Engineer: The target is the bacterial DNA-protecting protein DprA.

Target sequence: MDVRDLLELSSIPGIGPARLRALLNYFADPHSVLIASPKDLVRVEGISRTLALAIARHISDGKFVDGQLSRLNRCNGTVLTLWDEAYPPLLKAIYDPPVLLFARGIIRTQDAFAIALVGTRKASAYGLGVAEKFSRELASLGITIVSGLARGIDSAAHAGALKSGGRTIAVLGSGVDVIYPPENRKLAERIASDGLILSEFPMGAKPEMGNFPRRNRIISGVTLGTVIVESAEEGGAMITARTALDQDREVFAVPGPITEKRSSGVHRLIRDGRAKLVTSVDDILAELEVPLAPLLKDRPAQEMAARPQVHLSLFEQKLYDLLTAEPIHIDALAERSGMTTSDALVHLLGLEFKNLVRQLQGKTFVREG

Starting minibinder sequence: SLRRFRRAEREVERLFLSYLRQLRDGDFDQESFEEFLDRMKRIFFRHARFLGRRLRRRLEEIFLEYAREMARLFRAR

Here is the predicted structure of the unmutated complex.
């Protein structure tokens, strides 16, 4: 697909991604669309007679395209098309994928292992701390952190990823050369240098309120899952959560106090069974184990030789370390671990569910095999 | 698989409520707690062998939540 012809075609008012895809499905390339008769253009689904005339009368003088490419070059940016090999494969699979993406920064294949963190612009100290911590921990594992460069949760998520030395992607509701809010200009430059800035909107585009719901489909669409840290029921992050669900992506929610209005939206998602409650990065990793396996199995922390790698709690590990092939009575396990008998039994039950421990007669326990 | 998961979930809930009544009536000691855990274990393994890895892990979480709650209530009385 020729980028210049795509840019010309996209500049025509009323030509969004859906209509671009419909036109290209019918005509095979953007040049053929630009020279087509109105009679042929109206045969395409979604193309009115008025729009067909606008396309046919469009003068491709190259001034818009040259301006776009000049601005892009000045910021060392690139354009991705839906047909480029570098186009994010998870994003390609959504209902209405962008035909054109403007990018500043380095595009890496490892970004397919991405998680979004989003939430309110008016975050609590708690929310900012969780966003920073989760982002830092996930990014330290090689997971790319995606957010929208907004105030609040978004900024904390980006900052956390950068603190770990990891990667983060900012998805904008403006041109990649127009940073909003203005106080995030330095943050955006760090992201462009060490990560990636993406936008569906052309160079110079202002951050219109209507752009942000459209932008949110890209945030969820480039990721395996979306974490909502804090959001009121009417908050913009709730739109991102619903969009992620429609894209068949995982949605996670961080709980807050029941009196905290900034958590009312996440509590509703949990209550309605639309998001998994998470209190740690491990809760997120557990749900995304299969799609993250190619990334995480190559980590330096050696794969367990004889046993499947199983995450154990601190207390499960403590009891497991006391166990051998020789039977040990529950009273001895409780005493040696410093737990009550009841607490030790609950943790041992967890080890039994994981097939790591077996109970024998006489209230004794052994390691499985 | 989803039907099996929901059945297991309903069974452990009924078990929990039965033992919760015993606790509230004052008819619950250490042996009652151990019996509760043993019955939970039987329910879990009866259903878990028919579940894939993700549903099995979710069932583990649910069962352990009930076990932790019973332990908490037993300590608190």
């Amino acid at each position: 697909m020729d980028v210049r012809d795509l840019l010309e075609l996209s500049s025509i008012p009323g030509i969004g991604p859906a209509r671009l895809r419909a036109l290209l499905n019918y005509f095979a390339d953007p040049h053929s669309v630009l020279i087509a008769s109105p009679k042929d253009l109206v045969r395409v689904e979604g193309i009115s007679r008025t729009l067909a005339l606008a396309i046919a009368r469009h003068i491709s003088d190259g001034k818009f395209v040259d301006g776009q490419l000049s601005r892009l070059n000045r910021c060392n940016g690139t354009v991705l098309t839906l047909w480029d090999e570098a186009y994010p494969p998870l994003l390609k699979a959504i209902y209405d994928p962008p035909v054109l993406l403007f990018a500043r920064g380095i595009i890496r294949t490892q970004d397919a292992f991405a998680i979004a963190l989003v939430g309110t612009r008016k975050a609590s100290a708690y929310g900012l701390g969780v966003a920073e911590k989760f982002s830092r921990e996930l990014a330290s594992l090689g997971i790319t952190i995606v957010s929208g460069l907004a105030r609040g949760i978004d900024s904390a998520a980006h900052a956390g990823a950068l603190k770990s030395g990891g990667r983060t992607i900012a998805v904008l509701g403006s041109g990649v050369d127009v940073i909003y809010p203005p106080e995030n200009r330095k943050l955006a430059e760090r992201i462009a240098s060490d990560g990636l800035i993406l936008s569906e909107f052309p160079m110079g585009a202002k951050p219109e309120m209507g752009n942000f719901p459209r932008r949110n489909r890209i945030i969820s669409g480039v990721t395996l899952g979306t974490v909502i840290v804090e959001s009121a029921e009417e908050g913009g992050a709730m739109i991102t959560a619903r969009t992620a669900l429609d894209q068949d992506r995982e949605v996670f929610a961080v709980p807050g106090p029941i009196t905290e209005k900034r958590s009312s939206g996440v509590h509703r998602l949990i209550r309605d069974g639309r998001a998994k409650l998470v209190t740690s990065v491990d809760d997120i990793l557990a749900e995304l184990e299969v799609p993250l396996a190619p990334l995480l199995k190559d980590r330096p922390a050696q794969e367990m030789a004889a046993r499947p790698q199983v995450h154990l709690s601190l207390f499960e590990q403590k009891l497991y370390d006391l166990l051998t092939a020789e039977p040990i009575h529950i009273d001895a396990l409780a005493e040696r671990s410093g737990m009550t008998t009841s607490d030790a039994l609950v943790h041992l039950l967890g080890l039994e569910f994981k097939n790591l421990v077996r109970q024998l007669q006489g209230k004794t326990f052994v390691r499985e095999g | 698989s989803l039907r099996r998961f929901r059945r297991a979930e309903r069974e452990v809930e009924r078990l929990f409520l039965s033992y919760l009544r015993q606790l509230r009536d004052g008819d619950f000691d250490q042996e009652s707690f151990e019996e509760f855990l043993d019955r939970m274990k039987r329910i879990f393994f009866r259903h878990a062998r028919f579940l894939g890895r993700r549903l099995r892990r979710r069932l583990e979480e649910i069962f352990l939540e009930y076990a932790r709650e019973m332990a908490r209530l037993f300590r608190a009385r």

Analyst: All structures and binding outcomes here are computed predictions, not measurements.

Engineer: What does Phe44Glu/Arg75Lys do to the starting binder, our template?

Analyst: It is predicted to bind worse. Lys75 keeps the salt bridge to target Asp343, and Glu44 still lies against target Phe353, but the binder shifts and its Phe45 and Arg56 lose their contacts with that residue. A carboxylate is probably a poor partner for the aromatic ring, though neither mutation is tested alone.

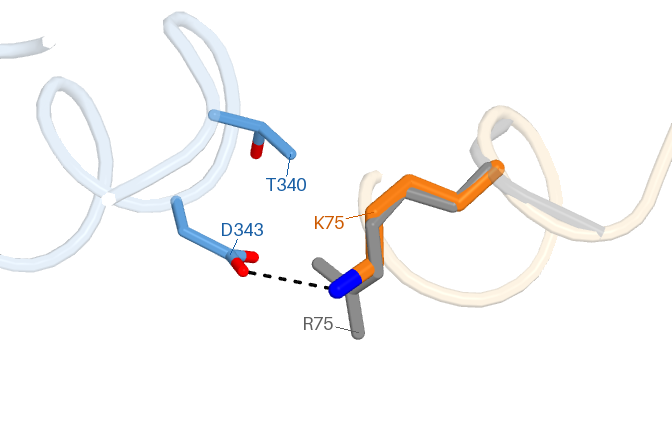
Arg75Lys near target Thr340 and Asp343, with the old side chain gray, the new one orange and target residues blue. Throughout, dashed lines are the polar contacts of just the one model drawn; only those that persist from model to model count as bonds in the text.

Engineer: How about Glu34Ala/Phe44Leu?

Analyst: The calculation disfavors it. On helix 2, Ala34 cannot form the glutamate's salt bridge to target Lys363 and hardly reaches target Leu345. Leu44 still meets target Phe353, but binder Phe45 and Arg56 again let go of it.

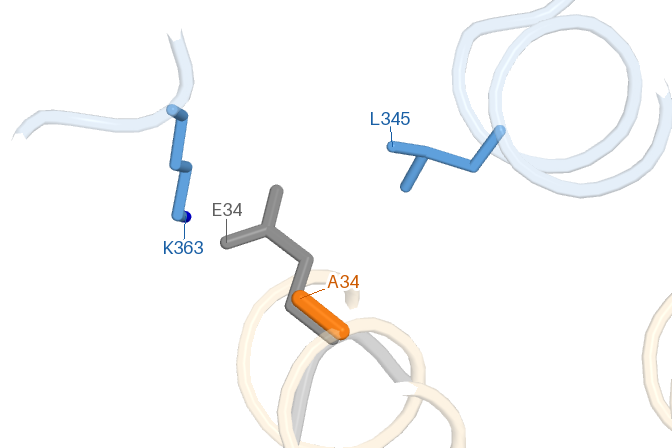
Glu34Ala beside target Leu345 and Lys363.

Engineer: And Arg57Met/Glu60Phe, on helix 3?

Analyst: That pair is predicted to destabilize the complex. In the template, Arg57 has no consistent partner and Glu60 rests against target Phe353. The variant cannot be placed reliably on the target, so crowding by the larger Phe60 is only a guess.

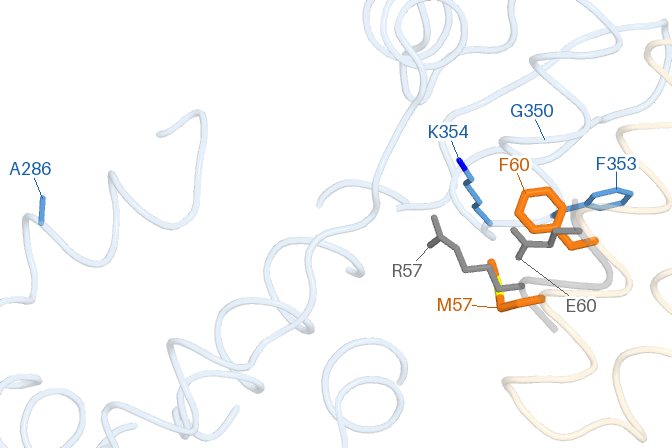
Arg57Met/Glu60Phe with target Ala286, Gly350, Phe353 and Lys354.

Engineer: What happens with Phe63Val/Phe74Tyr?

Analyst: Predicted binding is about the same, and the template stays. The smaller Val63 still reaches target Phe353, suggesting that this contact needs no ring. Binder residue 74 only grazes target Ser342, with or without the added hydroxyl.

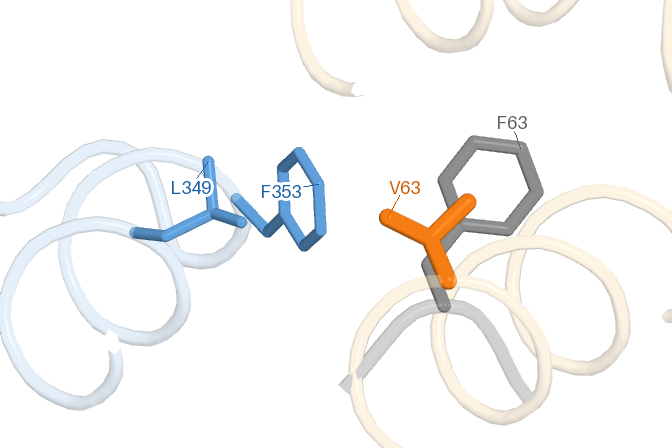
Phe63Val beside target Leu349 and Phe353.

Engineer: How does Phe44Met/Arg68Tyr fare?

Analyst: It is predicted to diminish binding. Tyr68 settles against target Val346 and His347, where arginine only brushed the valine, and Met44 retains contact with target Phe353. However, binder Arg56 loses its hydrogen bond to that residue's backbone. Every trial replacing Phe44 has fallen behind, which hints that its ring matters, although each carries a second mutation.

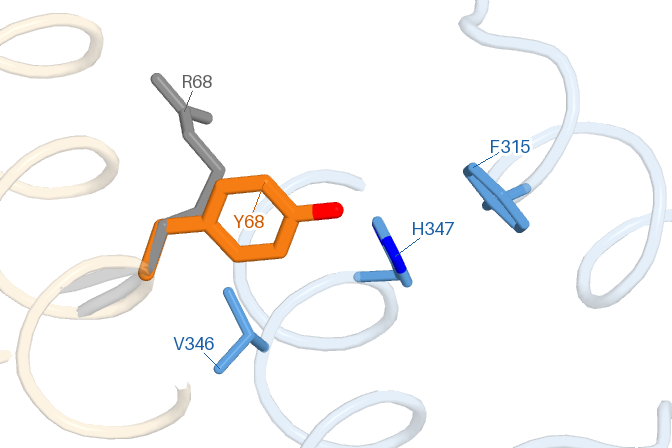
Arg68Tyr with target Phe315, Val346 and His347.

Engineer: What about Glu34Tyr/Glu60Phe?

Analyst: This variant is predicted to bind worse. It has no dependable docked position, so its new contacts are unknown. Tyr34 lacks the charge that paired with target Lys363, and Phe60 is common to both variants that could not be placed, making bulk there a suspect.

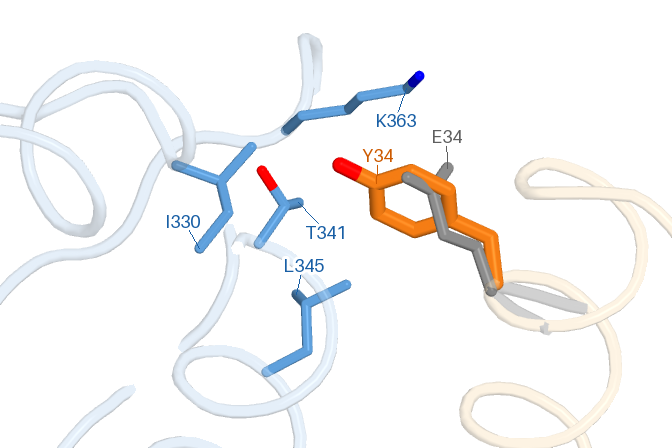
Glu34Tyr with target Ile330, Thr341, Leu345 and Lys363.

Engineer: And Asp38Arg/Glu60Ala?

Analyst: It is predicted to bind better, and becomes the template. Ala60 keeps the contact with target Phe353, while the binder shifts and its Arg56 gains a hydrogen bond to target Asn355. A small nonpolar side chain may suit that ring better than a charged or bulky one. Binder residue 38 has no regular partner before or after, but its charge reversal could also contribute.

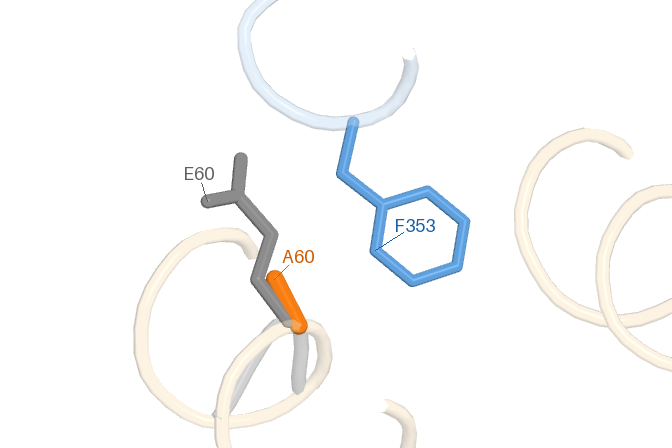
Glu60Ala beside target Phe353.

Engineer: What does Leu37Trp/Phe45Lys do on that template?

Analyst: It is disfavored by the calculation. Trp37 keeps the leucine's contact with target Leu345, hydrogen bonds to its backbone and extends to target Leu349, Gln359 and Phe365. Lys45 trades contact with target Phe353 for a salt bridge to target Glu352, and binder Arg56 loses its hydrogen bonds. The additions apparently do not repay the lost aromatic packing or the shift in position.

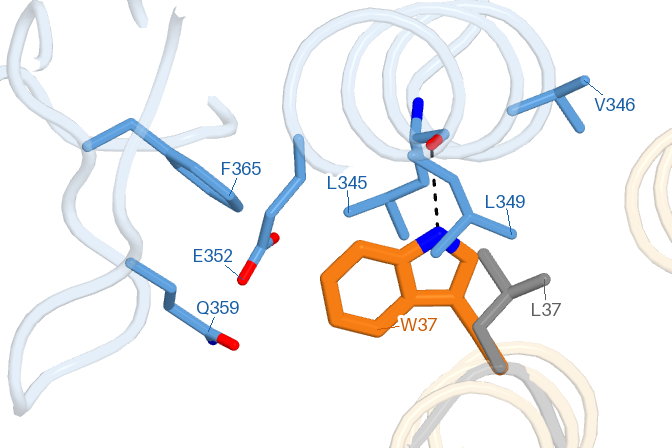
Leu37Trp among target Leu345, Val346, Leu349, Glu352, Gln359 and Phe365.

Engineer: How about Arg49Pro/Arg54Glu?

Analyst: This pair is predicted to boost binding greatly, and joins the template. On helix 2, Pro49 sits against target Leu90, where arginine had no lasting contact. On helix 3, Glu54 has no partner but removes a positive charge near target Lys276, probably easing repulsion. The binder repositions, giving up the Arg56 hydrogen bonds and engaging helix 1. Its Arg4 now bonds to the backbone of target Asp248 and forms a salt bridge with target Glu250, while its Arg7 pairs with the Asp248 side chain. This wider interface may explain the gain, which cannot be assigned to either mutation from this trial.

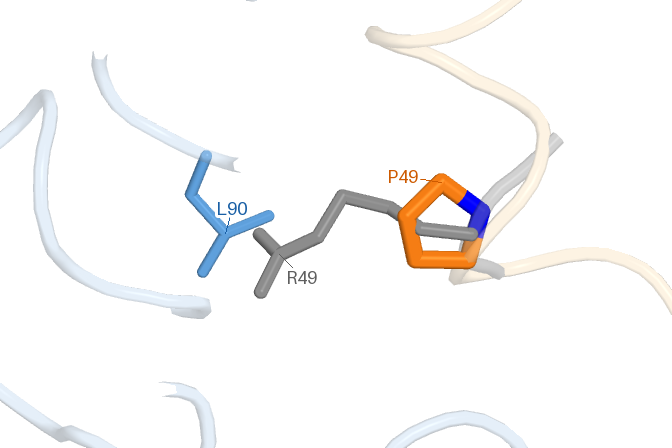
Arg49Pro beside target Leu90.

Engineer: What comes of Gln30Glu/Pro49Arg?

Analyst: It is predicted to bind far worse. Binder residue 30 only skims the target in either form, but restoring Arg49 removes the contact with target Leu90. As the binder moves, its Arg4 loses the salt bridge to target Glu250, and its Glu31 and Arg38 leave target Tyr26 and Asn25. A long, charged side chain seems ill suited to the nonpolar spot proline occupies.

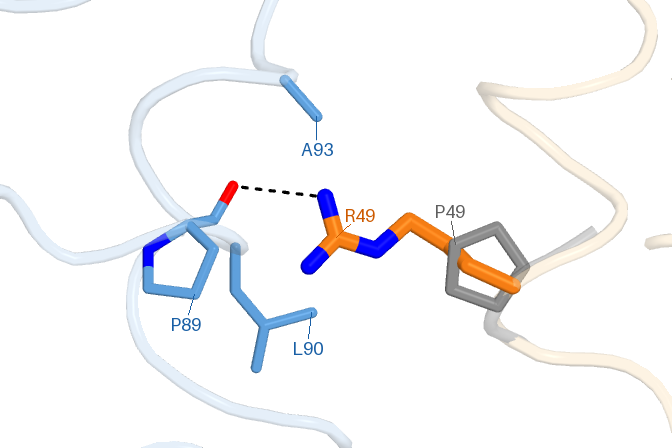
Pro49Arg with target Pro89, Leu90 and Ala93.

Engineer: And Arg4Gly/Arg42Lys?

Analyst: The calculation strongly disfavors it. Gly4 has no side chain to hold target Asp248 and Glu250, and glycine may also loosen helix 1. Lys42 no longer sits near the like charge of target Arg21, but it loses the contact with target Ala93 too. Binder Glu31 also parts from target Tyr26 and Lys363.

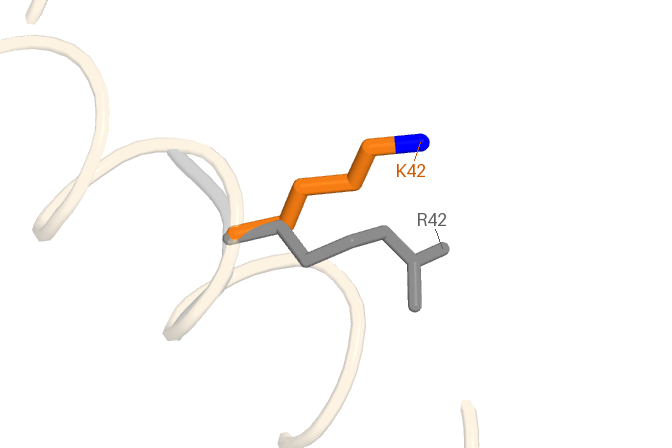
Arg42Lys, with no target residue close enough to be drawn.

Engineer: How does Arg42Leu/Leu64Ile compare with the template?

Analyst: It is predicted to destabilize the complex. Leu42 stays against target Ala93 and removes the charge near target Arg21, while Ile64 meets target Leu349, Gly350 and Phe353 as leucine did. Binder Arg38 loses touch with target Asn25, but otherwise the contacts offer little explanation.

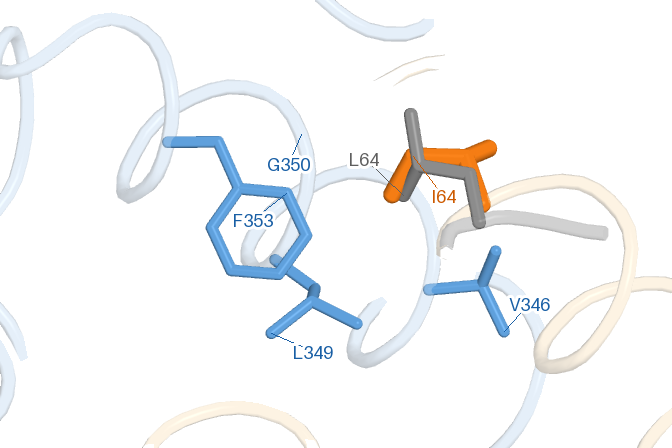
Leu64Ile among target Val346, Leu349, Gly350 and Phe353.

Engineer: What about Met40Val/Pro49Arg?

Analyst: That is predicted to diminish binding sharply. Val40 makes only glancing contact with target Leu349 and Phe353, where methionine had no regular partner. Arg49 merely brushes target Leu90, Val290 and Pro291. The binder shifts, its Glu31 leaving target Tyr26 and Lys363 and its Phe33 leaving target Leu345. Pro49Arg has now accompanied a large loss alongside two different mutations, strengthening the case for proline.

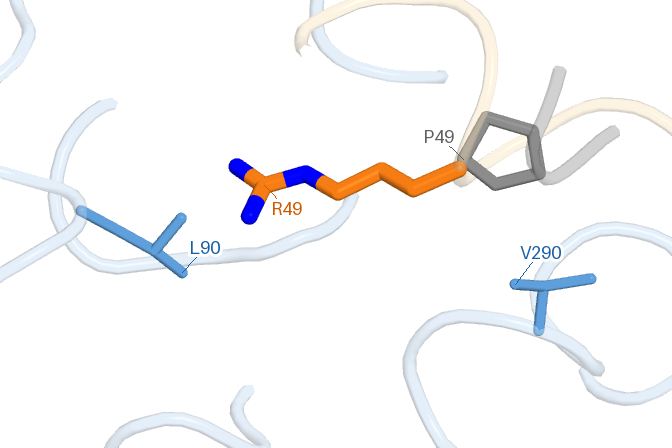
Pro49Arg near target Leu90 and Val290.

Engineer: What happens with Arg4Met/Ala67Ser?

Analyst: It is predicted to destabilize the complex greatly. Met4 touches target Asp248 but supplies neither the backbone hydrogen bond nor the salt bridge to target Glu250. Ser67 stays on target Val346, bringing a hydroxyl to a nonpolar contact. Binder Glu31, Arg38 and Arg46 also lose interactions. Together with the glycine trial, this suggests that position 4 needs arginine's charge and hydrogen bonding, though neither trial isolates it.

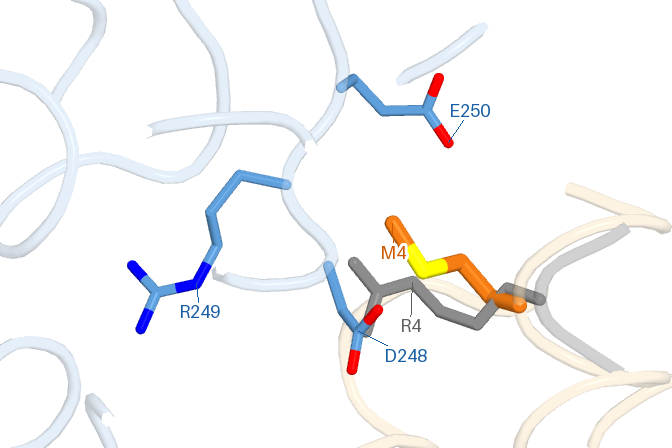
Arg4Met beside target Asp248, Arg249 and Glu250.

Engineer: And Phe63Ala/Phe74Leu?

Analyst: Predicted binding is essentially unchanged, so the template stands. Even alanine at binder position 63 maintains contact with target Phe353, and Leu74 remains at the fringe of target Ser342. Neither phenylalanine ring appears necessary.

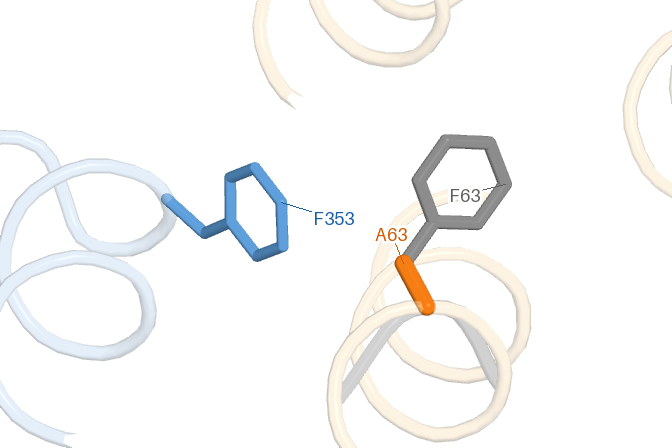
Phe63Ala beside target Phe353.

Engineer: Which design is best overall?

Analyst: The one carrying Asp38Arg/Arg49Pro/Arg54Glu/Glu60Ala. It is predicted to bind far better than the start, with a confidently modelled interface.

Its sequence: SLRRFRRAEREVERLFLSYLRQLRDGDFDQESFEEFLRRMKRIFFRHAPFLGRELRRRLAEIFLEYAREMARLFRAR

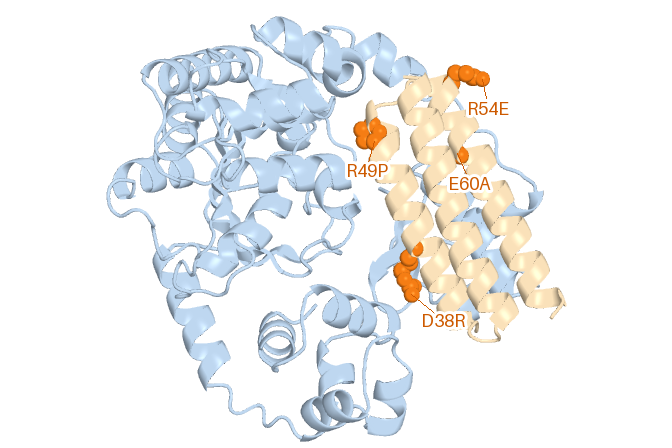
The whole final complex, with the target pale blue, the binder pale orange and side chains that differ from the start as orange spheres.

Engineer: What does this target want from a binder?

Analyst: The predictions favor nonpolar cover for the target helix bearing Leu345, Val346, Leu349 and Phe353. Binder Phe33, Leu37, Phe44, Phe45, Leu64 and Ala67 supply it, with aromatic rings apparently preferred at 44 and 45 and a small side chain at 60. Alongside, binder Glu31 and Glu34 pair with target Lys363, and binder Lys41 with target Glu352. Binder positions 63 and 74 tolerate smaller side chains.

They also favor positive charge facing target Asp248 and Glu250, from binder Arg4, Arg7 and Arg46, together with a compact Pro49 against target Leu90 and no positive charge at binder position 54, near target Lys276.

Because the mutations come in pairs, these preferences are inferences. On the binder, the predictions argue against arginine at 49, phenylalanine at 60, removing the charge at 4 or 34, and giving up the rings at 44 or 45, even when new contacts appear elsewhere.